The target is a bacterial toxin of the RelE/ParE family, from a type II toxin-antitoxin system. Its sequence, which may represent a single domain, is: MRRGVVSKSPQAQLDILDAALFIAEGDPLASDRFVDALTTTFDRLATFPLIGRARPELAPGLRSFPHRTYVIFYRPTPRGVHIVRVLHGARDLPPLLEDL

The site is a largely helical surface, extended by neighbouring strand and loop residues. The binder is an antibody Fv, with the starting sequence: VH: EVQLVESGGGLVQPGGSLRLSCATSGYSSSYYLIHWVRQAPGKGLEWVASIVMYDGETNYNQRFKGRFTISLDKSKRTAYLQMNSLRAEDTAVYYCASHRRYVLGYWGQGTLVTVSS VL: DIQMTQSPSSLSASVGDRVTITCRASQSLNDFGDDFLHWYQQKPGKAPKVLISYASSLQSGVPSRFSGSGSGTDFTLTISSLQPEDFATYYCQHNMYWSLTFGQGTKVEIK

The predicted pose of the binder on its target:
Amino acid sequence: MRRGVVSKSPQAQLDILDAALFIAEGDPLASDRFVDALTTTFDRLATFPLIGRARPELAPGLRSFPHRTYVIFYRPTPRGVHIVRVLHGARDLPPLLEDL
Amino acid sequence: EVQLVESGGGLVQPGGSLRLSCATSGYSSSYYLIHWVRQAPGKGLEWVASIVMYDGETNYNQRFKGRFTISLDKSKRTAYLQMNSLRAEDTAVYYCASHRRYVLGYWGQGTLVTVSS
Amino acid sequence: DIQMTQSPSSLSASVGDRVTITCRASQSLNDFGDDFLHWYQQKPGKAPKVLISYASSLQSGVPSRFSGSGSGTDFTLTISSLQPEDFATYYCQHNMYWSLTFGQGTKVEIK
């Protein structure tokens, strides 16, 4: 088996942009380090897709994995992982996520 | 403040090629997206292609895949749109655009491409 | 990919009129409870300007006569009392997939 493949939803891409720009307001170098570390975490999830917590209460097949103060929401795929969202982890998820 | 400046538009014969540039400035992070959106005279907005400036990940409107290629020069913070096999219907103003938060809040002034013999 | 259909393609109206523009998507634009549908205004010779994000959130500096509603596949932009500066072309746009699709546009003209 080759290394796992990482794909991202457009919403996940925009989540990452929003997080990176927020961090960069305080420290542009910290922002770059955040994105680099996040990319490494995605690669780890693509290699070991089941290390995240199952979240069937939010959506079928969904898993979550912490990354600093953010939570990566993803689904395993035959070739790796699909990143669904990257959200700040300190807040309650809106009730609308339970309807997905 | 974020600024986007297109260049490279002009007159080209059918079948010809042209490369557009989108110079970016004002982003405080390496992670941002650049989109090319075109508008033919009197017509609506049409998305062409996108690139993630951090790692070069691309996405294309299938109508243009194969003829148009989006690319980047990360050191110059510049995205490019290589347009080949141009046709009269490719005549349009070409904008580069980028997100502010989750909306396309940053736009260049546009560069005109005219394809005619 | 997700197709966007705006209606009407153009309309003629007077200052003070209520104007309603609709946008229909071929698939739901809801993701994790958010509707990823945005409204833009474009005046001749200018780049588009964001009016409303997430179907209903008014952008800073946009007059309160603009409002957005709807969810899922059906969305509406309303101008409650049309002003002279509102004669423009309006677009809906989504970014659910890498198909950043705009609606066909609605040209609002003075009667």

Binder residues carry the prefix H: or L: for the heavy or light chain, and target residues carry none. Numbering runs sequentially along each chain. All structures and binding effects described here are computed, and however reasonable they appear, none has been measured.

In the starting model, the heavy chain lies against the nonpolar residues L14, I16, L17, A20, L21 and V35, among which sit the acidic D15, D18, D32 and D36. The light chain meets P10, Q11 and Q13, and a patch around F73 and R85. Each candidate is made from the best design so far, called the reference, and compared with it.

The first candidate combines S to Y at position H:29, Y to Q at position H:31 and Y to E at position H:102. In the starting design, H:S29 touches A20 and hydrogen bonds to S31, and H:Y31 rests on I16, L17 and V35. H:Y102 lies against L14, D15 and D18, with a hydrogen bond to D15. Predicted binding is greatly reduced, and the Fv cannot be placed reliably. A carboxylate beside two aspartates is a plausible liability, but its effect cannot be separated from the other changes.

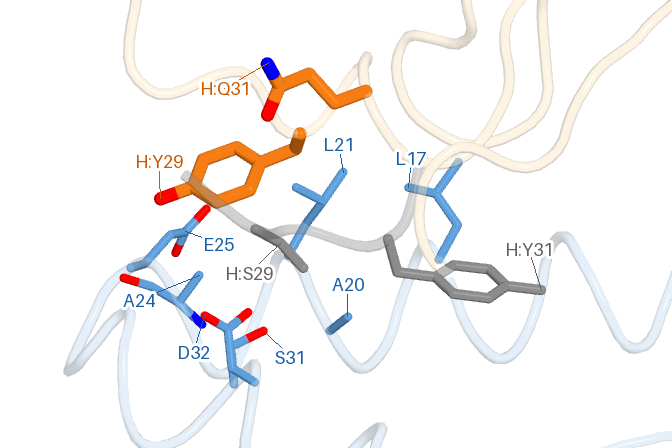
Y to Q at position H:31 and S to Y at position H:29 are overlaid on the earlier pose near L17, A20, L21, S31 and D32, with old side chains gray, new ones orange and target residues blue. Here and below, any dashes link polar atoms that lie close in one sampled model; a bond that most other predictions lack is treated as absent in the text.

The second candidate carries Y to K at position H:31, H to W at position H:99 and F to M at position L:32. H:Y31 covers I16, L17 and V35, H:H99 contacts L14, and L:F32 sits among L62, F73, R85, L97 and L100. Predicted affinity falls steeply. No dependable pose emerges, so it is only an inference that removing aromatic rings from two mostly nonpolar patches is costly.

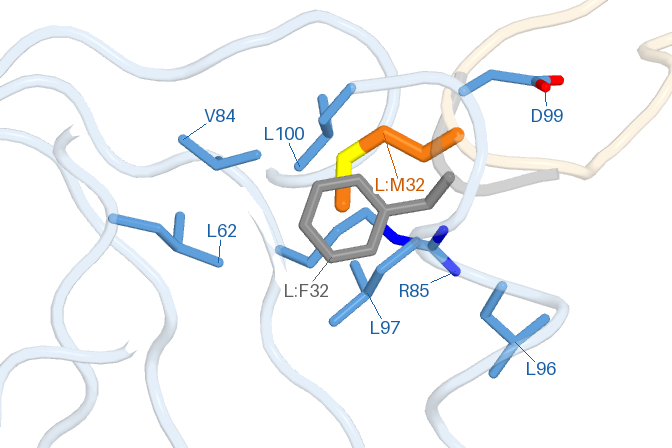
F to M at position L:32 is shown with target residues L62, V84, R85, L96, L97 and L100.

A single substitution in CDR-H3, Y to Q at position H:102, replaces the ring that meets L14, D15 and D18. It is computed to be strongly unfavorable, and the binding geometry becomes uncertain. Glutamine can still form hydrogen bonds, but it probably offers too little in exchange for the ring's broad contact.

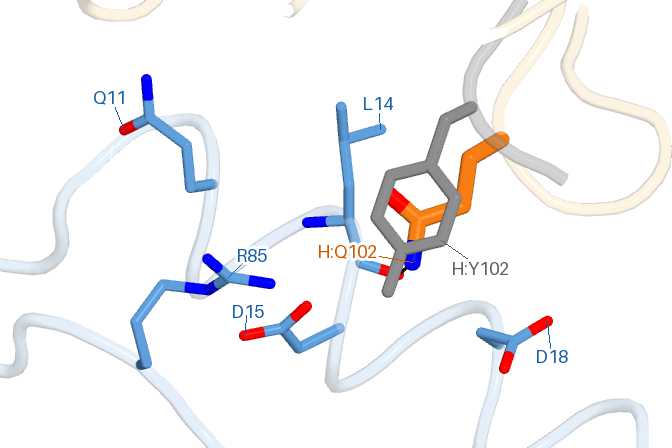
Y to Q at position H:102 is shown beside Q11, L14, D15, D18 and R85 of the target.

The next candidate joins Y to N at position H:31 and Y to S at position H:102 with N to R at position L:30. The tyrosines cover the surfaces around L17 and D15, respectively, whereas L:N30 has no consistent target contact. Predicted binding is reduced. The new contacts cannot be assigned, although two small polar residues would be expected to cover less of the target than two tyrosines.

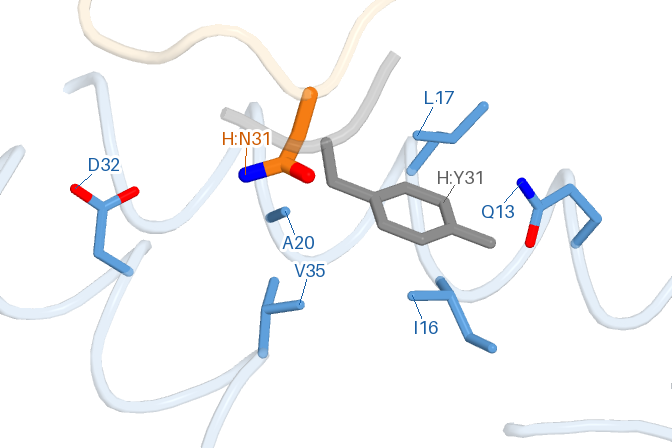
Y to N at position H:31 appears with target residues Q13, I16, L17, A20, D32 and V35.

In CDR-L3, W to L at position L:98 changes a residue that lies against P10 and Q13. This substitution alone is predicted to weaken binding greatly, and it leaves no trustworthy pose. Since leucine is also hydrophobic, the size and flat face of the indole probably matter, as they often do against proline.

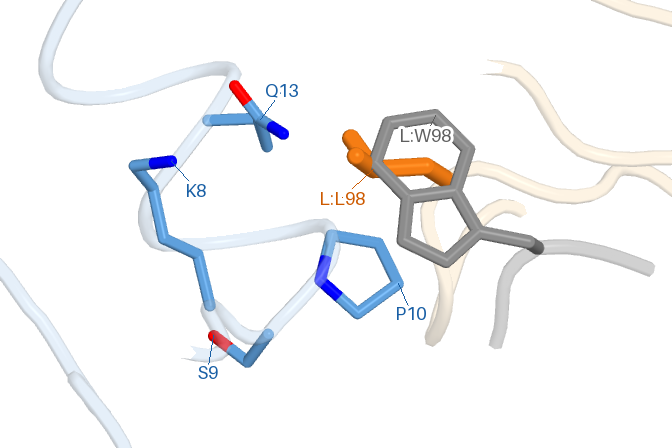
W to L at position L:98 is superimposed on the earlier pose, next to target residues K8, S9, P10 and Q13.

In CDR-H2, Y to R at position H:54 replaces a side chain that contacts V35 and hydrogen bonds to D36. Predicted affinity falls. Arginine could in principle pair with D36, but the model is too uncertain to show this, and the ring may simply suit the surface at V35 better.

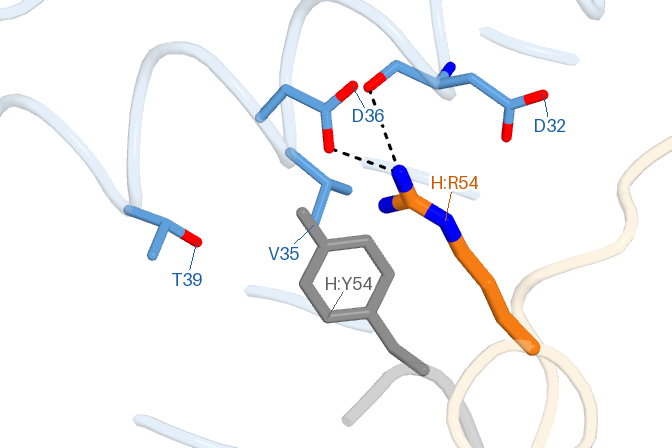
Y to R at position H:54 is drawn with target residues D32, V35, D36 and T39.

Another candidate makes the substitution Y to K at position H:102, again removing the ring from L14, D15 and D18. Predicted binding is improved, and this candidate becomes the reference. H:K102 rests against D18 alone. H:R101 gives up its packing against D18 and reaches F22, H:H99 gains L17, H:S28 gains P28, and L:F32 loses L97. The contrast with glutamine suggests that positive charge suits this acidic stretch, although the lysine forms no modelled salt bridge.

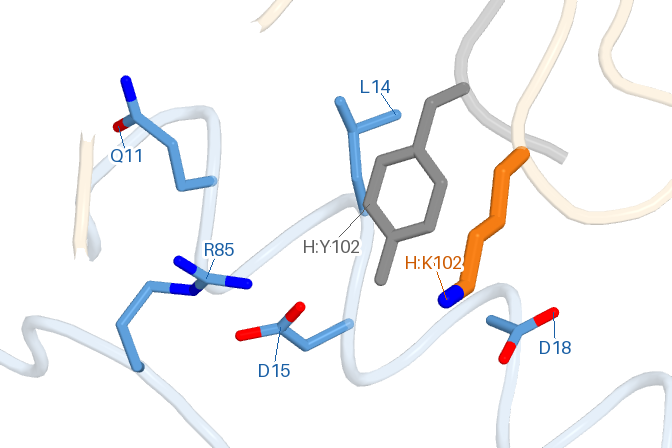
Y to K at position H:102 is shown beside Q11, L14, D15, D18 and R85 of the target.

On this background come S to Y at position H:29, D to P at position H:55 and K to R at position H:102. H:S29 hydrogen bonds to S31, H:D55 grazes K8, and H:K102 contacts D18. The combination is computed to be highly unfavorable. H:Y29 now touches A24, H:P55 makes no lasting contact, and H:R102 forms a salt bridge with D18. However, H:R101 loses both its own bridge to D18 and its contact with F22, and H:Y27 leaves L21. The new bridge thus appears merely to replace an existing one while other contacts are lost.

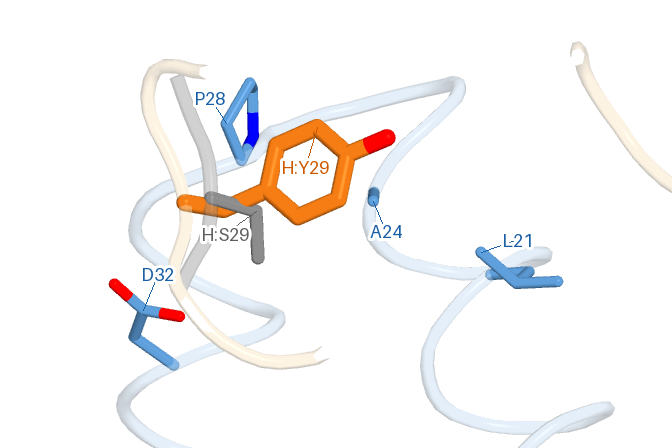
S to Y at position H:29 is shown near target residues L21, A24, P28 and D32, with the old binder laid onto the new pose.

The following candidate has Y to F at position H:31, L to P at position H:33 and F to L at position L:32. In the reference, H:Y31 hydrogen bonds to Q13 and covers I16, L17, A20 and V35, and H:L33 touches L17. L:F32 contacts F73, V84, R85, L87, L93 and L96, and makes a backbone hydrogen bond to R91. Predicted affinity falls sharply. H:F31 and H:P33 keep their nonpolar contacts, but the bond to Q13 disappears, as does a backbone bond from H:S30 to D32. L:L32 retains only R85. Withdrawal from that hydrophobic patch is a likely contributor, though it is not tested alone.

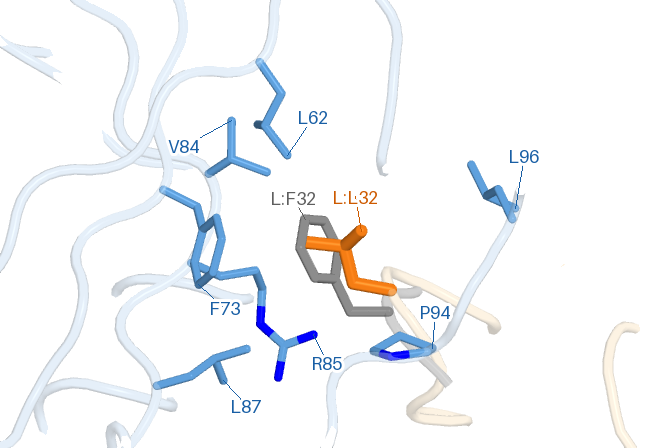
F to L at position L:32 is drawn among target residues L62, F73, V84, R85, L87 and L96.

Next, S to T at position H:28 accompanies M to E at position L:96 and W to Y at position L:98. H:S28 touches P28, L:M96 makes a backbone hydrogen bond to Q11, and L:W98 covers P10 and Q13. Predicted binding is much reduced, with no reliable placement of the Fv. Given the earlier result with leucine, loss of the tryptophan is a reasonable suspect.

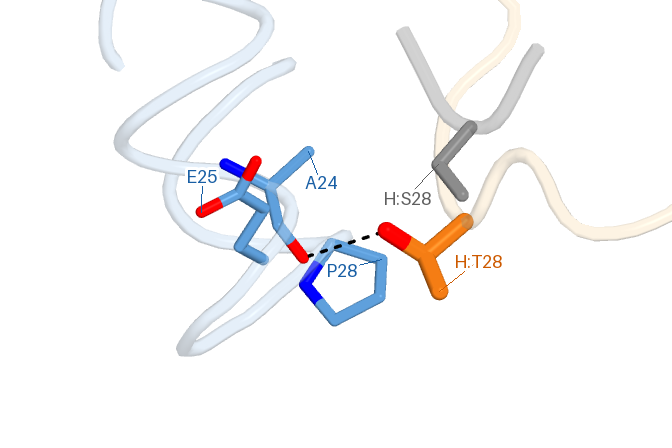
S to T at position H:28 appears with target residues A24, E25 and P28.

The substitution L to I at position H:33 moves the branch point of a side chain that contacts L17. Predicted binding is essentially unchanged, and the reference is kept. H:I33 only brushes Q13 and L17, which suggests that close contact with L17 from this position contributes little.

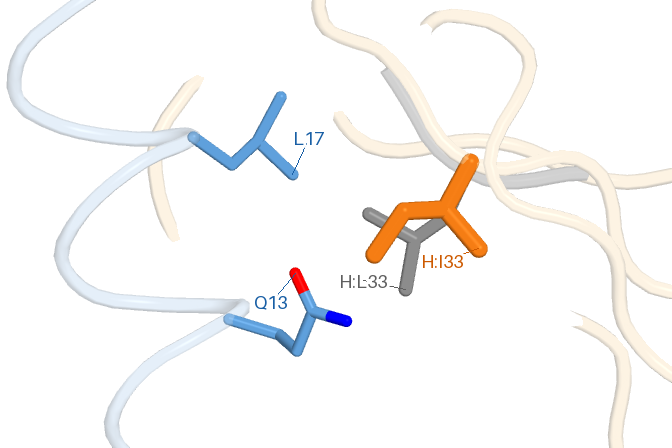
L to I at position H:33 is shown with target residues Q13 and L17.

A further candidate pairs H to Y at position H:99 with M to E at position L:96. The histidine lies on L14 and L17, and the methionine has its backbone bond to Q11. Predicted affinity rises, and both substitutions are carried forward. The pose shifts, placing H:Y99 on L14 and L:E96 against P10. H:Y31 gains a hydrogen bond to D32, H:K102 reaches D15, and H:S28 moves from P28 to A24, while H:S29 and H:S30 lose their bonds to S31 and D32. The benefit may come from this overall reseating and cannot be assigned to either substitution.

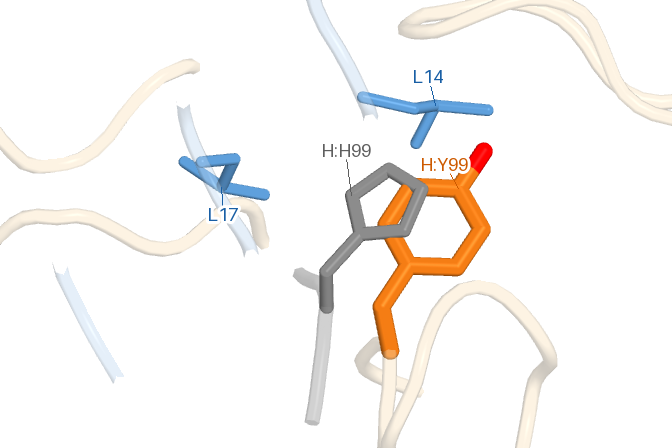
H to Y at position H:99 is shown with target residues L14 and L17.

Within CDR-H1, S to D at position H:28 is then combined with Y to N at position H:31. H:S28 touches A24, while H:Y31 contacts A20 and V35 and bonds to D32. The pair is predicted to weaken binding. H:D28 lies against A24 and E25, and H:R101 regains packing against D18, but H:N31 only skims its surroundings. Asparagine is probably too small to fill the tyrosine's place, and an aspartate beside E25 may add repulsion.

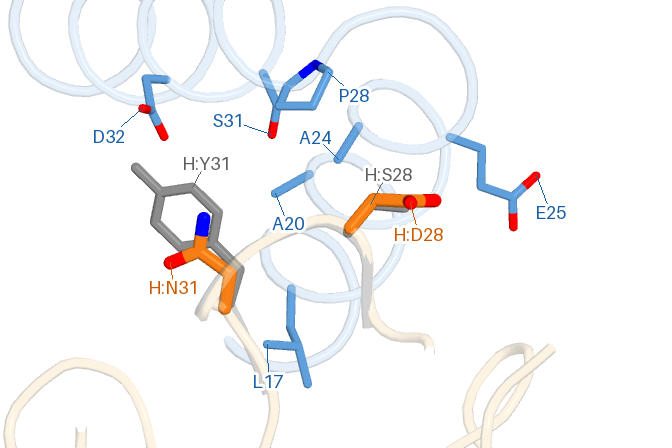
Y to N at position H:31 and S to D at position H:28 are drawn with target residues L17, A20, A24, E25 and D32.

The next candidate contains L to I at position H:33, F to Q at position L:36 and S to P at position L:99. H:L33 contacts L17, L:F36 contacts Q11, and L:S99 has no stable partner on the target. The set is computed to be favorable and becomes the reference. H:I33 now meets Q13, L:Q36 stays on Q11, and L:P99 still lacks a stable contact. H:Y54 recovers V35, and H:E57 recovers the salt bridge to K8 and hydrogen bond to Q13 that it has in the starting design. Contacts from H:Y27 to L21, H:S28 to A24 and H:K102 to D15 are lost. Closer seating of CDR-H2 may explain the gain, but the responsible substitution is unknown.

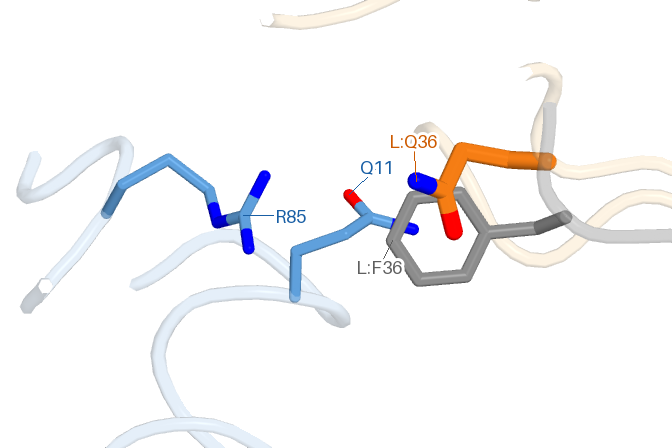
F to Q at position L:36 appears with target residues Q11 and R85.

Y to E at position H:54 is then paired with D to N at position L:31. The tyrosine rests on V35, and the aspartate lightly touches Q11 and R85. Predicted affinity stays about level, so neither substitution is retained. H:E54 keeps V35 but brings its charge close to D36, while L:N31 contacts Q11 and hydrogen bonds to R85. H:V52 also gains Q13, H:D55 forms a salt bridge with K8, and H:E57 bonds to the K8 backbone. These additions may offset repulsion from D36.

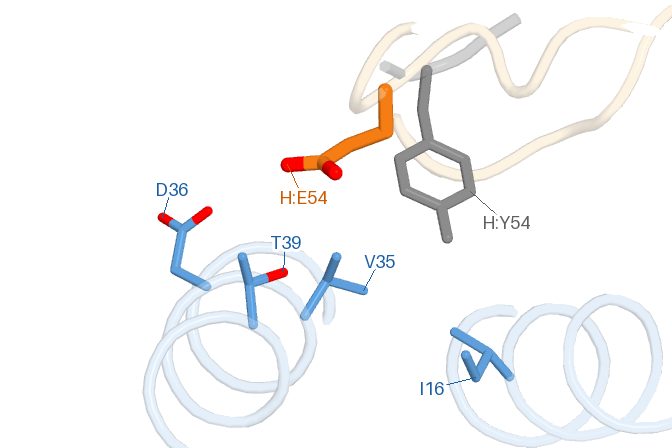
Y to E at position H:54 is drawn with target residues I16, V35, D36 and T39.

The substitution E to D at position L:96 shortens a side chain that now only grazes P10 and Q11. Predicted binding is about the same, and the reference stands. L:D96 brushes S9 and P10, and L:F32 loses L87. Both acids seem too peripheral for their length to matter much.

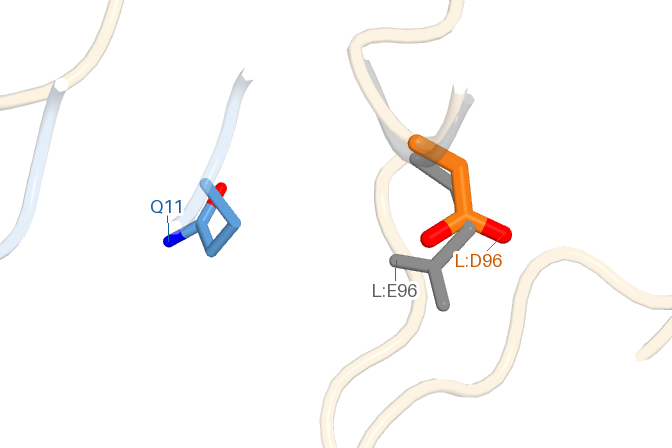
E to D at position L:96 is shown with target residue Q11.

The best design overall therefore differs from the start by H:I33, H:Y99, H:K102, L:Q36, L:E96 and L:P99. Its predicted binding is greatly improved over the starting design, and its interface is modelled with confidence. Its sequence is: VH: EVQLVESGGGLVQPGGSLRLSCATSGYSSSYYIIHWVRQAPGKGLEWVASIVMYDGETNYNQRFKGRFTISLDKSKRTAYLQMNSLRAEDTAVYYCASYRRKVLGYWGQGTLVTVSS VL: DIQMTQSPSSLSASVGDRVTITCRASQSLNDFGDDQLHWYQQKPGKAPKVLISYASSLQSGVPSRFSGSGSGTDFTLTISSLQPEDFATYYCQHNEYWPLTFGQGTKVEIK

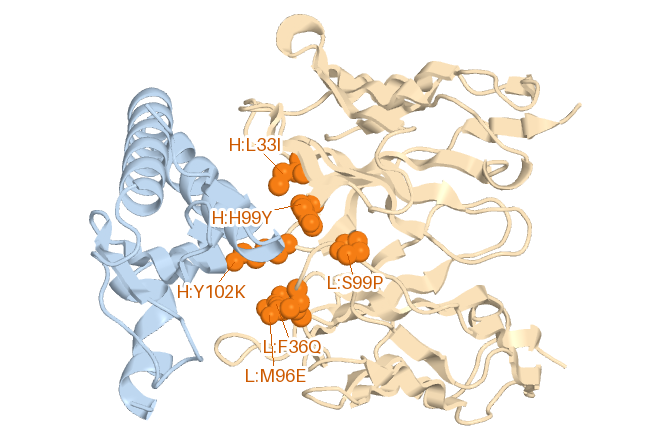
The whole final complex is shown with the target pale blue, the binder pale orange and the side chains that differ from the start as orange spheres.

Taken together, the predictions favor aromatic side chains on three patches: L:W98 against S9, P10 and Q13, H:Y31 across L17, A20, L21 and V35 with a hydrogen bond to D32, and L:F32 among F73, R85, L87 and L96. The evidence is direct for the tryptophan, whereas the other two are only ever replaced in combination. Beside D18, the predictions prefer lysine at H:102 to tyrosine, and prefer either to glutamine. Supporting contacts come from H:Y99 on L14, H:Y54 on V35, H:I33 on Q13, L:Q36 on Q11 and the acidic H:E57 opposite K8, while conservative exchanges at H:33 and L:96 are tolerated. The predictions disfavor leucine at L:98 and arginine at H:54, as well as combinations that shrink H:Y31 or L:F32, enlarge H:S29 to tyrosine, or put an acidic or small polar residue at H:102.